Q: What is the target, and where does the binder sit?

A: It is a winged helix-turn-helix domain-containing protein from Syntrophoarchaeum. The binder, a nanobody, covers a helical face and the adjoining strands and loops. All structures and binding outcomes here come from computation, not measurement.

Q: Here is the target: MEERIGITAGKVWHLLSERGELALTNIVKEIDEPPSMVYMAIGWLAREGKLEFMASRRGRGQRVVLKGW

And here is the starting nanobody: QVQLQESGGGLVQPGGSLRLSCSASGSSISHYTMGWYRQALGKQRELVANITSGSITNYIDSVKGRFTISRDNAKNMVYLQMNSLKPEDTAVYFCNAETMSLGRFGRFYDYWGQGTQVTVSS

Modelled complex:
Amino acid sequence: MEERIGITAGKVWHLLSERGELALTNIVKEIDEPPSMVYMAIGWLAREGKLEFMASRRGRGQRVVLKGW
Amino acid sequence: QVQLQESGGGLVQPGGSLRLSCSASGSSISHYTMGWYRQALGKQRELVANITSGSITNYIDSVKGRFTISRDNAKNMVYLQMNSLKPEDTAVYFCNAETMSLGRFGRFYDYWGQGTQVTVSS
């Protein structure tokens, strides 16, 4: 549901605001929403220009941070 | 619902220092990303520095090492310490507060102060 994506996006935004850069897997683990919903929320935030994605060659997957500007 | 009031601007010589303050009222700033923007005459407003609710800071390159943003959530205050000021720093400086709703609709809210003039001139 569209409303649930918005709620989940708020949770992700505030998590990143509080914690800084996080691995995608940690965001999914920490947000009490289905993983599919978390990924959709991340996509929505990215579309809004609110995120930066970085490769994590030391670890696995991508890392995410709130866009500095 | 947050109201922002800047203070601390003024005229200063090159190489001097100023400390800007932003007093917030109406709501706690603890969940906001706070920022300082500036607008020089004839130019677009630009972000100078911001600080997240977790105290993670970002600065534009031209002010790194000279400017320091900080927040005091208990006093509902945000500061910009400006050292080694240059004529290029002359602008109106605005305080900004940004957050995203935790409600059913993902909405960004931002609030602005009225601005304080900083003039760096010999």
């Amino acid at each position: 549901m569209e409303e649930r994506i918005g709620i989940t996006a708020g949770k992700v935004w505030h998590l990143l605001s509080e914690r800084g850069e996080l691995a995608l897997t940690n965001i999914v683990k920490e947000i009490d929403e289905p993983p599919s919903m978390v990924y959709m929320a991340i996509g929505w935030l990215a579309r809004e220009g609110k995120l930066e994605f970085m490769a994590s060659r030391r670890g696995r997957g991508q890392r995410v941070v709130l866009k500095g500007w | 619902q947050v109201q922002l009031q800047e203070s601390g601007g003024g005229l200063v010589q090159p190489g001097g220092s100023l400390r800007l303050s932003c007093s917030a009222s109406g709501s706690s700033i603890s969940h906001y990303t706070m920022g300082w923007y500036r607008q020089a005459l004839g130019k677009q407003r630009e972000l100078v520095a911001n600080i997240t609710s977790g105290s993670i800071t970002n600065y534009i390159d031209s002010v790194k090492g000279r400017f320091t943003i900080s927040r005091d959530n208990a006093k509902n205050m945000v500061y910009l310490q400006m050292n080694s000021l240059k004529p290029e720093d002359t602008a109106v400086y605005f305080c900004n507060a940004e957050t995203m709703s935790l409600g059913r609709f993902g909405r960004f809210y931002d609030y602005w102060g009225q601005g304080t003039q900083v003039t760096v001139s010999s």

How do they meet?

A: With each chain numbered sequentially, the binder's CDR3 covers a hydrophobic patch around target W13, W44 and L45. CDR2 hydrogen-bonds to target S17 and, with the framework, meets target W69.

Q: What happens with M100->A in CDR3?

A: M100 lies against target A9, G10, W13, W44 and L45, and its backbone hydrogen-bonds to H14. The candidate is predicted to bind far worse, and has no reliable pose. Alanine probably leaves the hydrophobic patch unfilled.

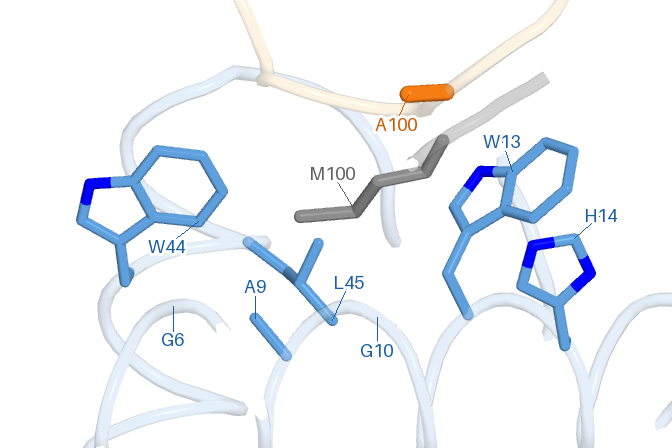
M100->A on the earlier pose, with the old side chain gray, the new one orange, and target residues, including W13, W44 and L45, blue. The close-ups each come from a single predicted structure, whose polar contacts are dashed; a bond that most other predictions lack is treated as absent in the text.

Q: And G103->D in the same loop?

A: G103 only grazes target G6 and I7. Predicted affinity decreases sharply, and the binder cannot be placed with confidence. So little contact does not explain the loss, though the loop may not tolerate added bulk or negative charge here.

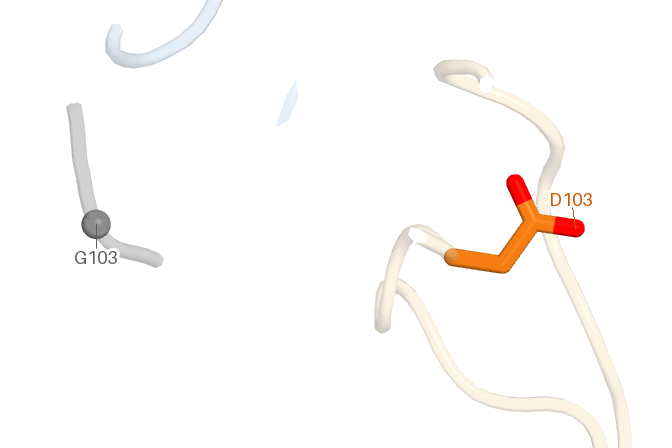
G103->D on the earlier pose, with no target residue near enough to draw.

Q: What about S53->Y/Y59->W in CDR2?

A: S53 hydrogen-bonds to target S17 through both backbone and side chain, while Y59 brushes target W69. This candidate is far inferior by the score, with no dependable pose. Tyrosine may crowd the close fit around S17, but the edits cannot be separated.

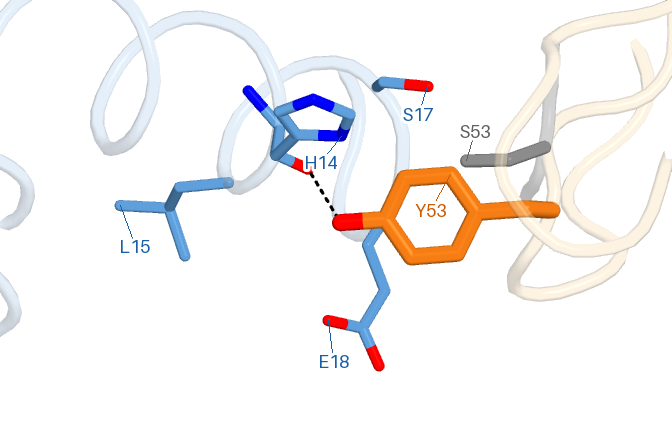
S53->Y beside target H14, S17 and E18.

Q: How does R104->V in CDR3 fare?

A: R104 rests against target E3. Predicted affinity is essentially unchanged, so the starting design remains the running best. Valine only skims target G6 and I7, suggesting that the E3 contact contributes little.

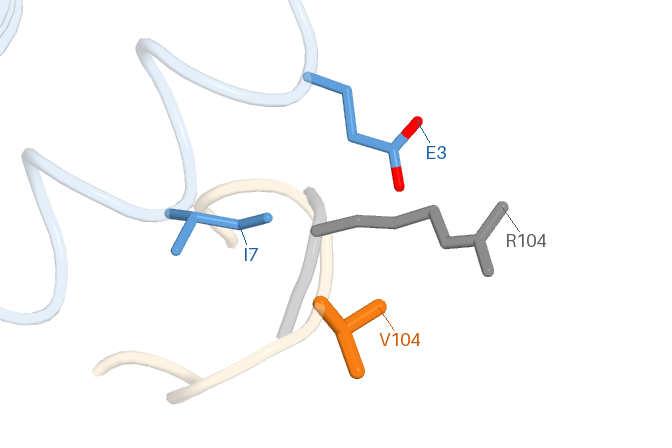
R104->V with target E3 and I7.

Q: What does T33->V/E98->Y do?

A: T33, in CDR1, lightly touches target W13 and S17, and E98, in CDR3, forms a salt bridge with target K50. The modelled interface improves, and this becomes the running best. Both new side chains pack against W13, and the tyrosine hydrogen-bonds to K50.

Elsewhere, binder T52 gains contact with target W69 and binder I56 with target R19, while binder L47 and I60 leave W69 and binder F108 leaves target E48. Fuller burial of W13 may explain the gain, though neither edit can be credited alone.

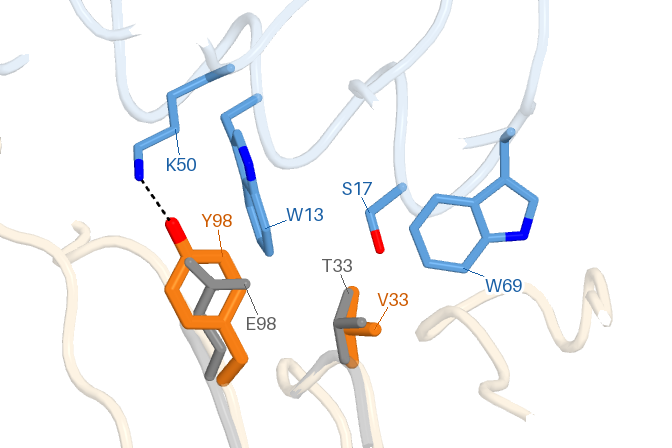
T33->V/E98->Y around target W13, S17 and K50.

Q: From there, what about G54->L/T99->V?

A: G54, in CDR2, shares a backbone-to-backbone hydrogen bond with target S17, and T99, in CDR3, grazes target W13 and H14. The pair is expected to reduce affinity greatly. No trustworthy pose emerges. Leucine might distort the turn that meets S17, although valine could also contribute.

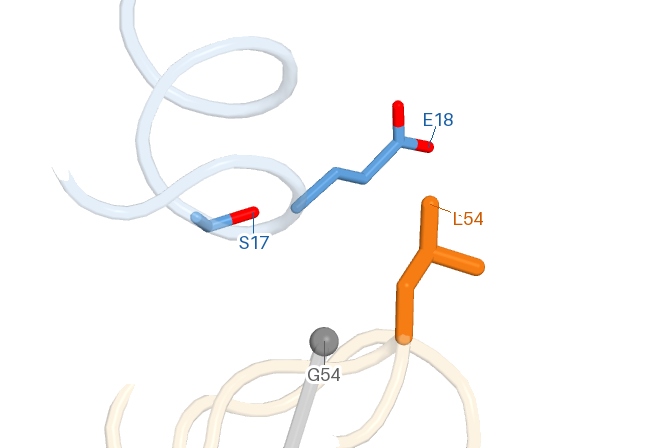
G54->L next to target S17 and E18.

Q: And T52->A/S53->L/S101->N/G106->N?

A: In CDR2, T52 and S53 hydrogen-bond to target S17, and T52 also contacts target W69. In CDR3, S101 brushes target G10, and G106 target G6 and W44. The candidate is predicted to bind much worse, and its placement is uncertain. Losing the hydroxyls that face S17 is one plausible cause.

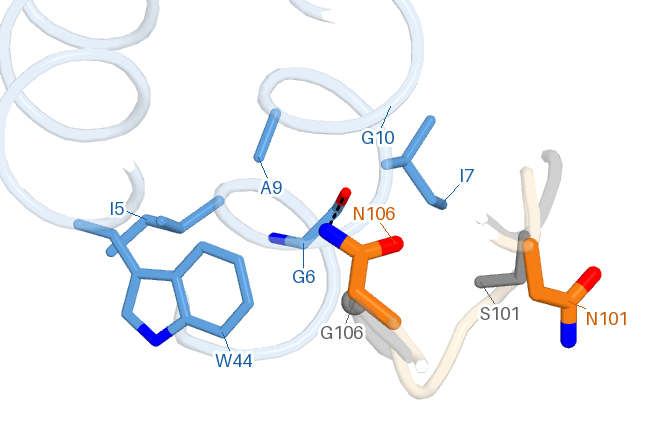
S101->N/G106->N near target G6, G10 and W44.

Q: What comes of H31->G/I56->V/M100->V/R104->K?

A: H31, in CDR1, skims target W13 and H14, and I56, in CDR2, lies against target R19 and W69. M100 fills the hydrophobic patch, and R104 meets target E3. The modelled interface deteriorates severely, leaving no reliable pose. Valine may be too short at position 100, as alanine seems to be, but that edit is not isolated.

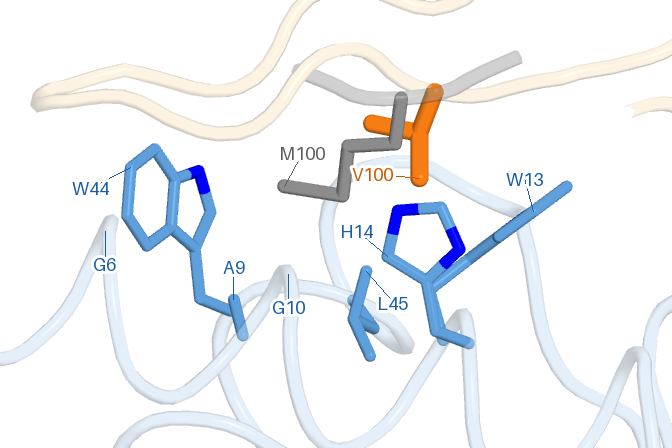
M100->V facing target W13, W44 and L45.

Q: How about I51->V/L102->Q?

A: I51, in CDR2, hardly reaches target W69, and L102, in CDR3, rests on target H14. The candidate is level by the score and is not kept. Both contacts persist, so position 102 seems to accept a polar side chain.

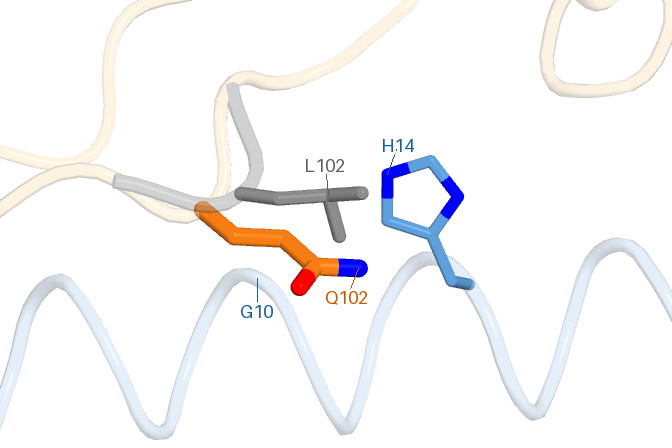
L102->Q beside target G10 and H14.

Q: What does M100->H do?

A: The methionine still spans target A9, G10, W13, W44 and L45. Predicted affinity decreases. Histidine keeps G10, W13 and the backbone bond to target H14 but loses the rest, while binder F108 shifts from W44 to L45. A more polar ring probably covers this patch less well.

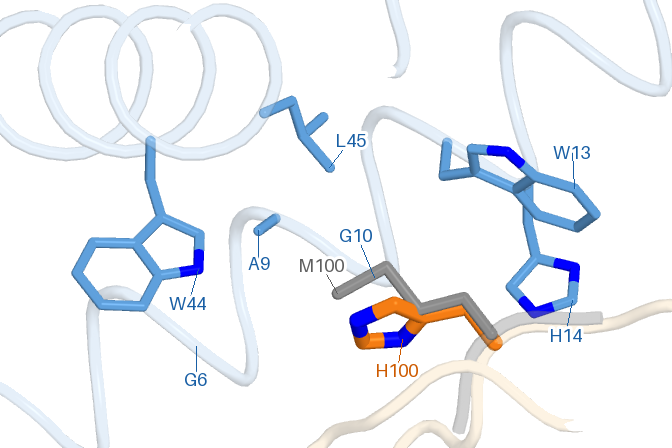
M100->H among target G10, W13, H14 and W44.

Q: And F108->P in CDR3?

A: F108 packs against target W13, W44 and K50. The edit is expected to reduce affinity heavily, and no convincing pose remains. Proline removes an aromatic partner for the tryptophans and may also bend the loop.

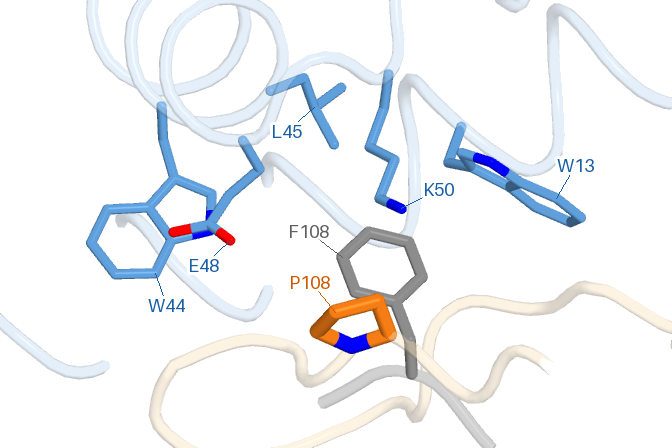
F108->P with target W13, W44 and K50.

Q: What about N58->R in CDR2?

A: N58 hydrogen-bonds to the backbone of target G68 and touches W69. The candidate is predicted to bind better and becomes the running best. Arginine keeps both contacts and also packs against G68, so its length probably lets it cover more of the target's tail.

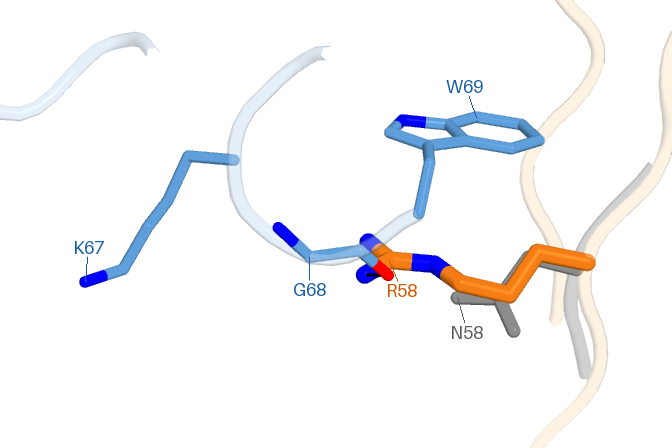
N58->R alongside target K67, G68 and W69.

Q: How does N50->F/I56->H/Y98->E/M100->F fare?

A: In CDR2, N50 touches target W69, and I56 target R19 and W69. Y98 meets target W13 and K50, and M100 occupies the hydrophobic patch. Predicted affinity increases, making this the running best.

Binder F50 lies along target L66 through W69. Binder H56 hydrogen-bonds to the backbone of target R19 and packs against R19 and G20. The restored E98 regains its salt bridge to K50 while touching W13. F100 keeps methionine's contacts except target L45.

Binder L47 now meets target G68 and W69, binder T52 leaves W69, and binder R58 trades G68 for a salt bridge with target E52. Broader packing and paired charges probably help, but no single edit can claim the gain.

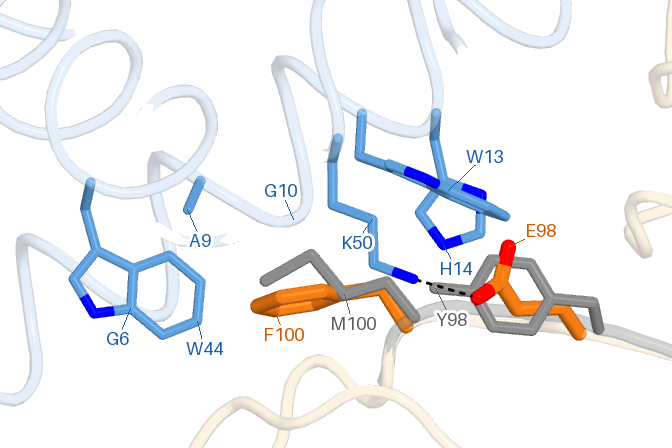
Y98->E/M100->F with target W13, W44 and K50.

Q: What happens with E98->K/F100->T/R104->K/G106->K?

A: E98 and R104 form salt bridges with target K50 and E3, F100 covers the patch, and G106 grazes target W44. The candidate is inferior by the score. Both bridges vanish, T100 loses target A9 and W44, and K106 finds no lasting partner.

Binder F50 and R58 lose target W69, and R58 also loses target V65, although binder Y37 gains a hydrogen bond to the backbone of target G68. Repulsion near K50 and a poorly filled patch are plausible causes.

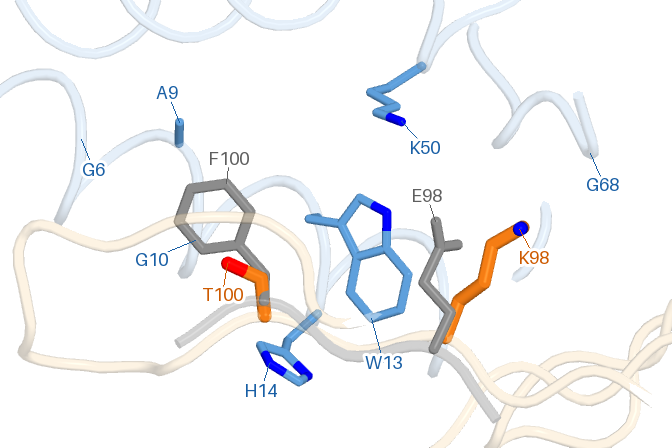
E98->K/F100->T near target G10, W13 and K50.

Q: And H31->L/R104->K?

A: H31 brushes target H14, and R104 pairs with target E3. Predicted affinity holds steady, and the running best stays. Leucine skims target W13 and H14, while lysine touches E3 without the salt bridge, which appears dispensable.

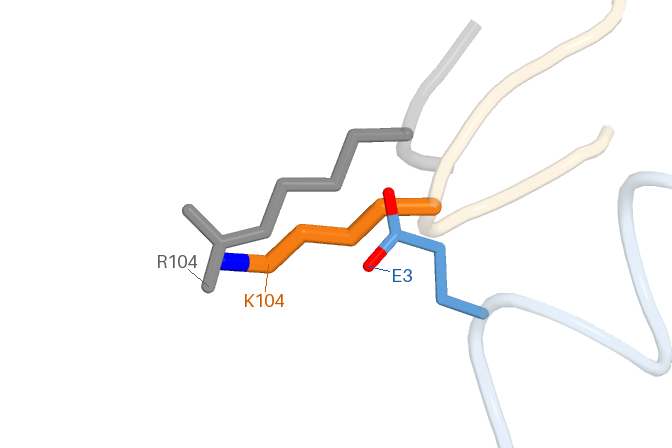
R104->K beside target E3.

Q: What about H31->L alone?

A: The histidine has only its faint contact with target H14. This candidate is predicted to bind about equally well. Leucine again just grazes target W13 and H14, probably too peripheral to matter.

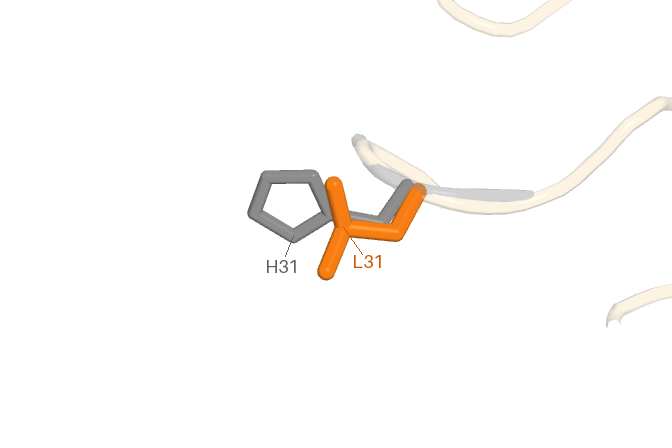
H31->L, with no target residue close enough to show.

Q: And R104->K alone?

A: The arginine packs against target E3 and forms a salt bridge with it. The modelled interface is neither better nor worse. Lysine scarcely reaches E3, again suggesting that this charge pair adds little.

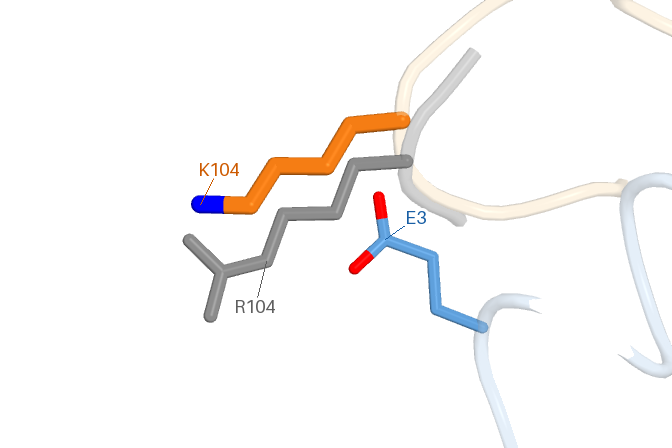
R104->K with target E3.

Q: What does H31->L/G103->S do?

A: H31 lightly touches target H14, and G103 target I7. Predicted affinity is about the same, so neither edit is kept. Both new residues make only glancing contact. Position 103 evidently need not be glycine, so the trouble with aspartate may be its charge or size.

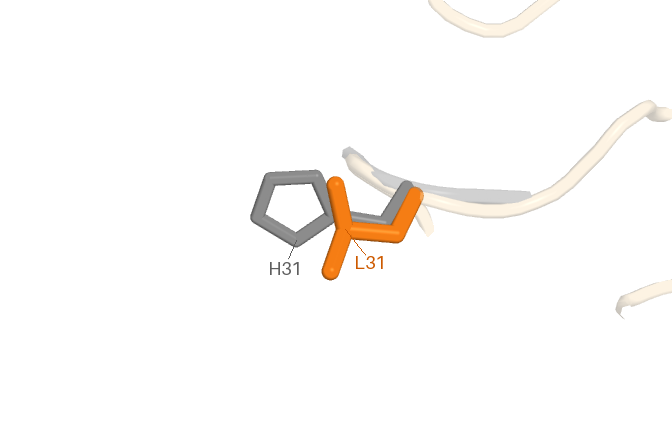
H31->L, with no target residue within drawing range.

Q: Which design is best overall?

A: It carries T33->V/N50->F/I56->H/N58->R/M100->F, with position 98 back at glutamate. It is predicted to bind far better than the start, and its interface is modelled with confidence.

Its sequence is: QVQLQESGGGLVQPGGSLRLSCSASGSSISHYVMGWYRQALGKQRELVAFITSGSHTRYIDSVKGRFTISRDNAKNMVYLQMNSLKPEDTAVYFCNAETFSLGRFGRFYDYWGQGTQVTVSS

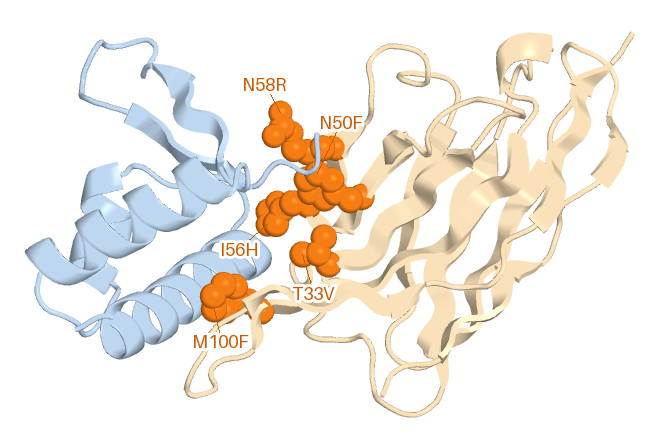
The whole final complex, with the target pale blue, the binder pale orange, and side chains that differ from the start as orange spheres.

Q: What does this target want from a binder?

A: The predictions favor large hydrophobic side chains over target W13 and W44: methionine or phenylalanine at binder position 100 and phenylalanine at 108, with valine at 33 alongside. At 98, glutamate or tyrosine can engage target K50.

In CDR2, they favor keeping the small residues T52, S53 and G54, which hydrogen-bond to target S17. Arginine at 58 suits the target's tail. Phenylalanine at 50 on that tail and histidine at 56 by target R19 are supported only as part of a group. Binder positions 31, 51, 102 and 104 tolerate some change.

They disfavor small or polar residues at 100, proline at 108 and aspartate at 103. Bulk at 53 or 54 and lysine at 98 also look best avoided, though that evidence comes only from combined edits.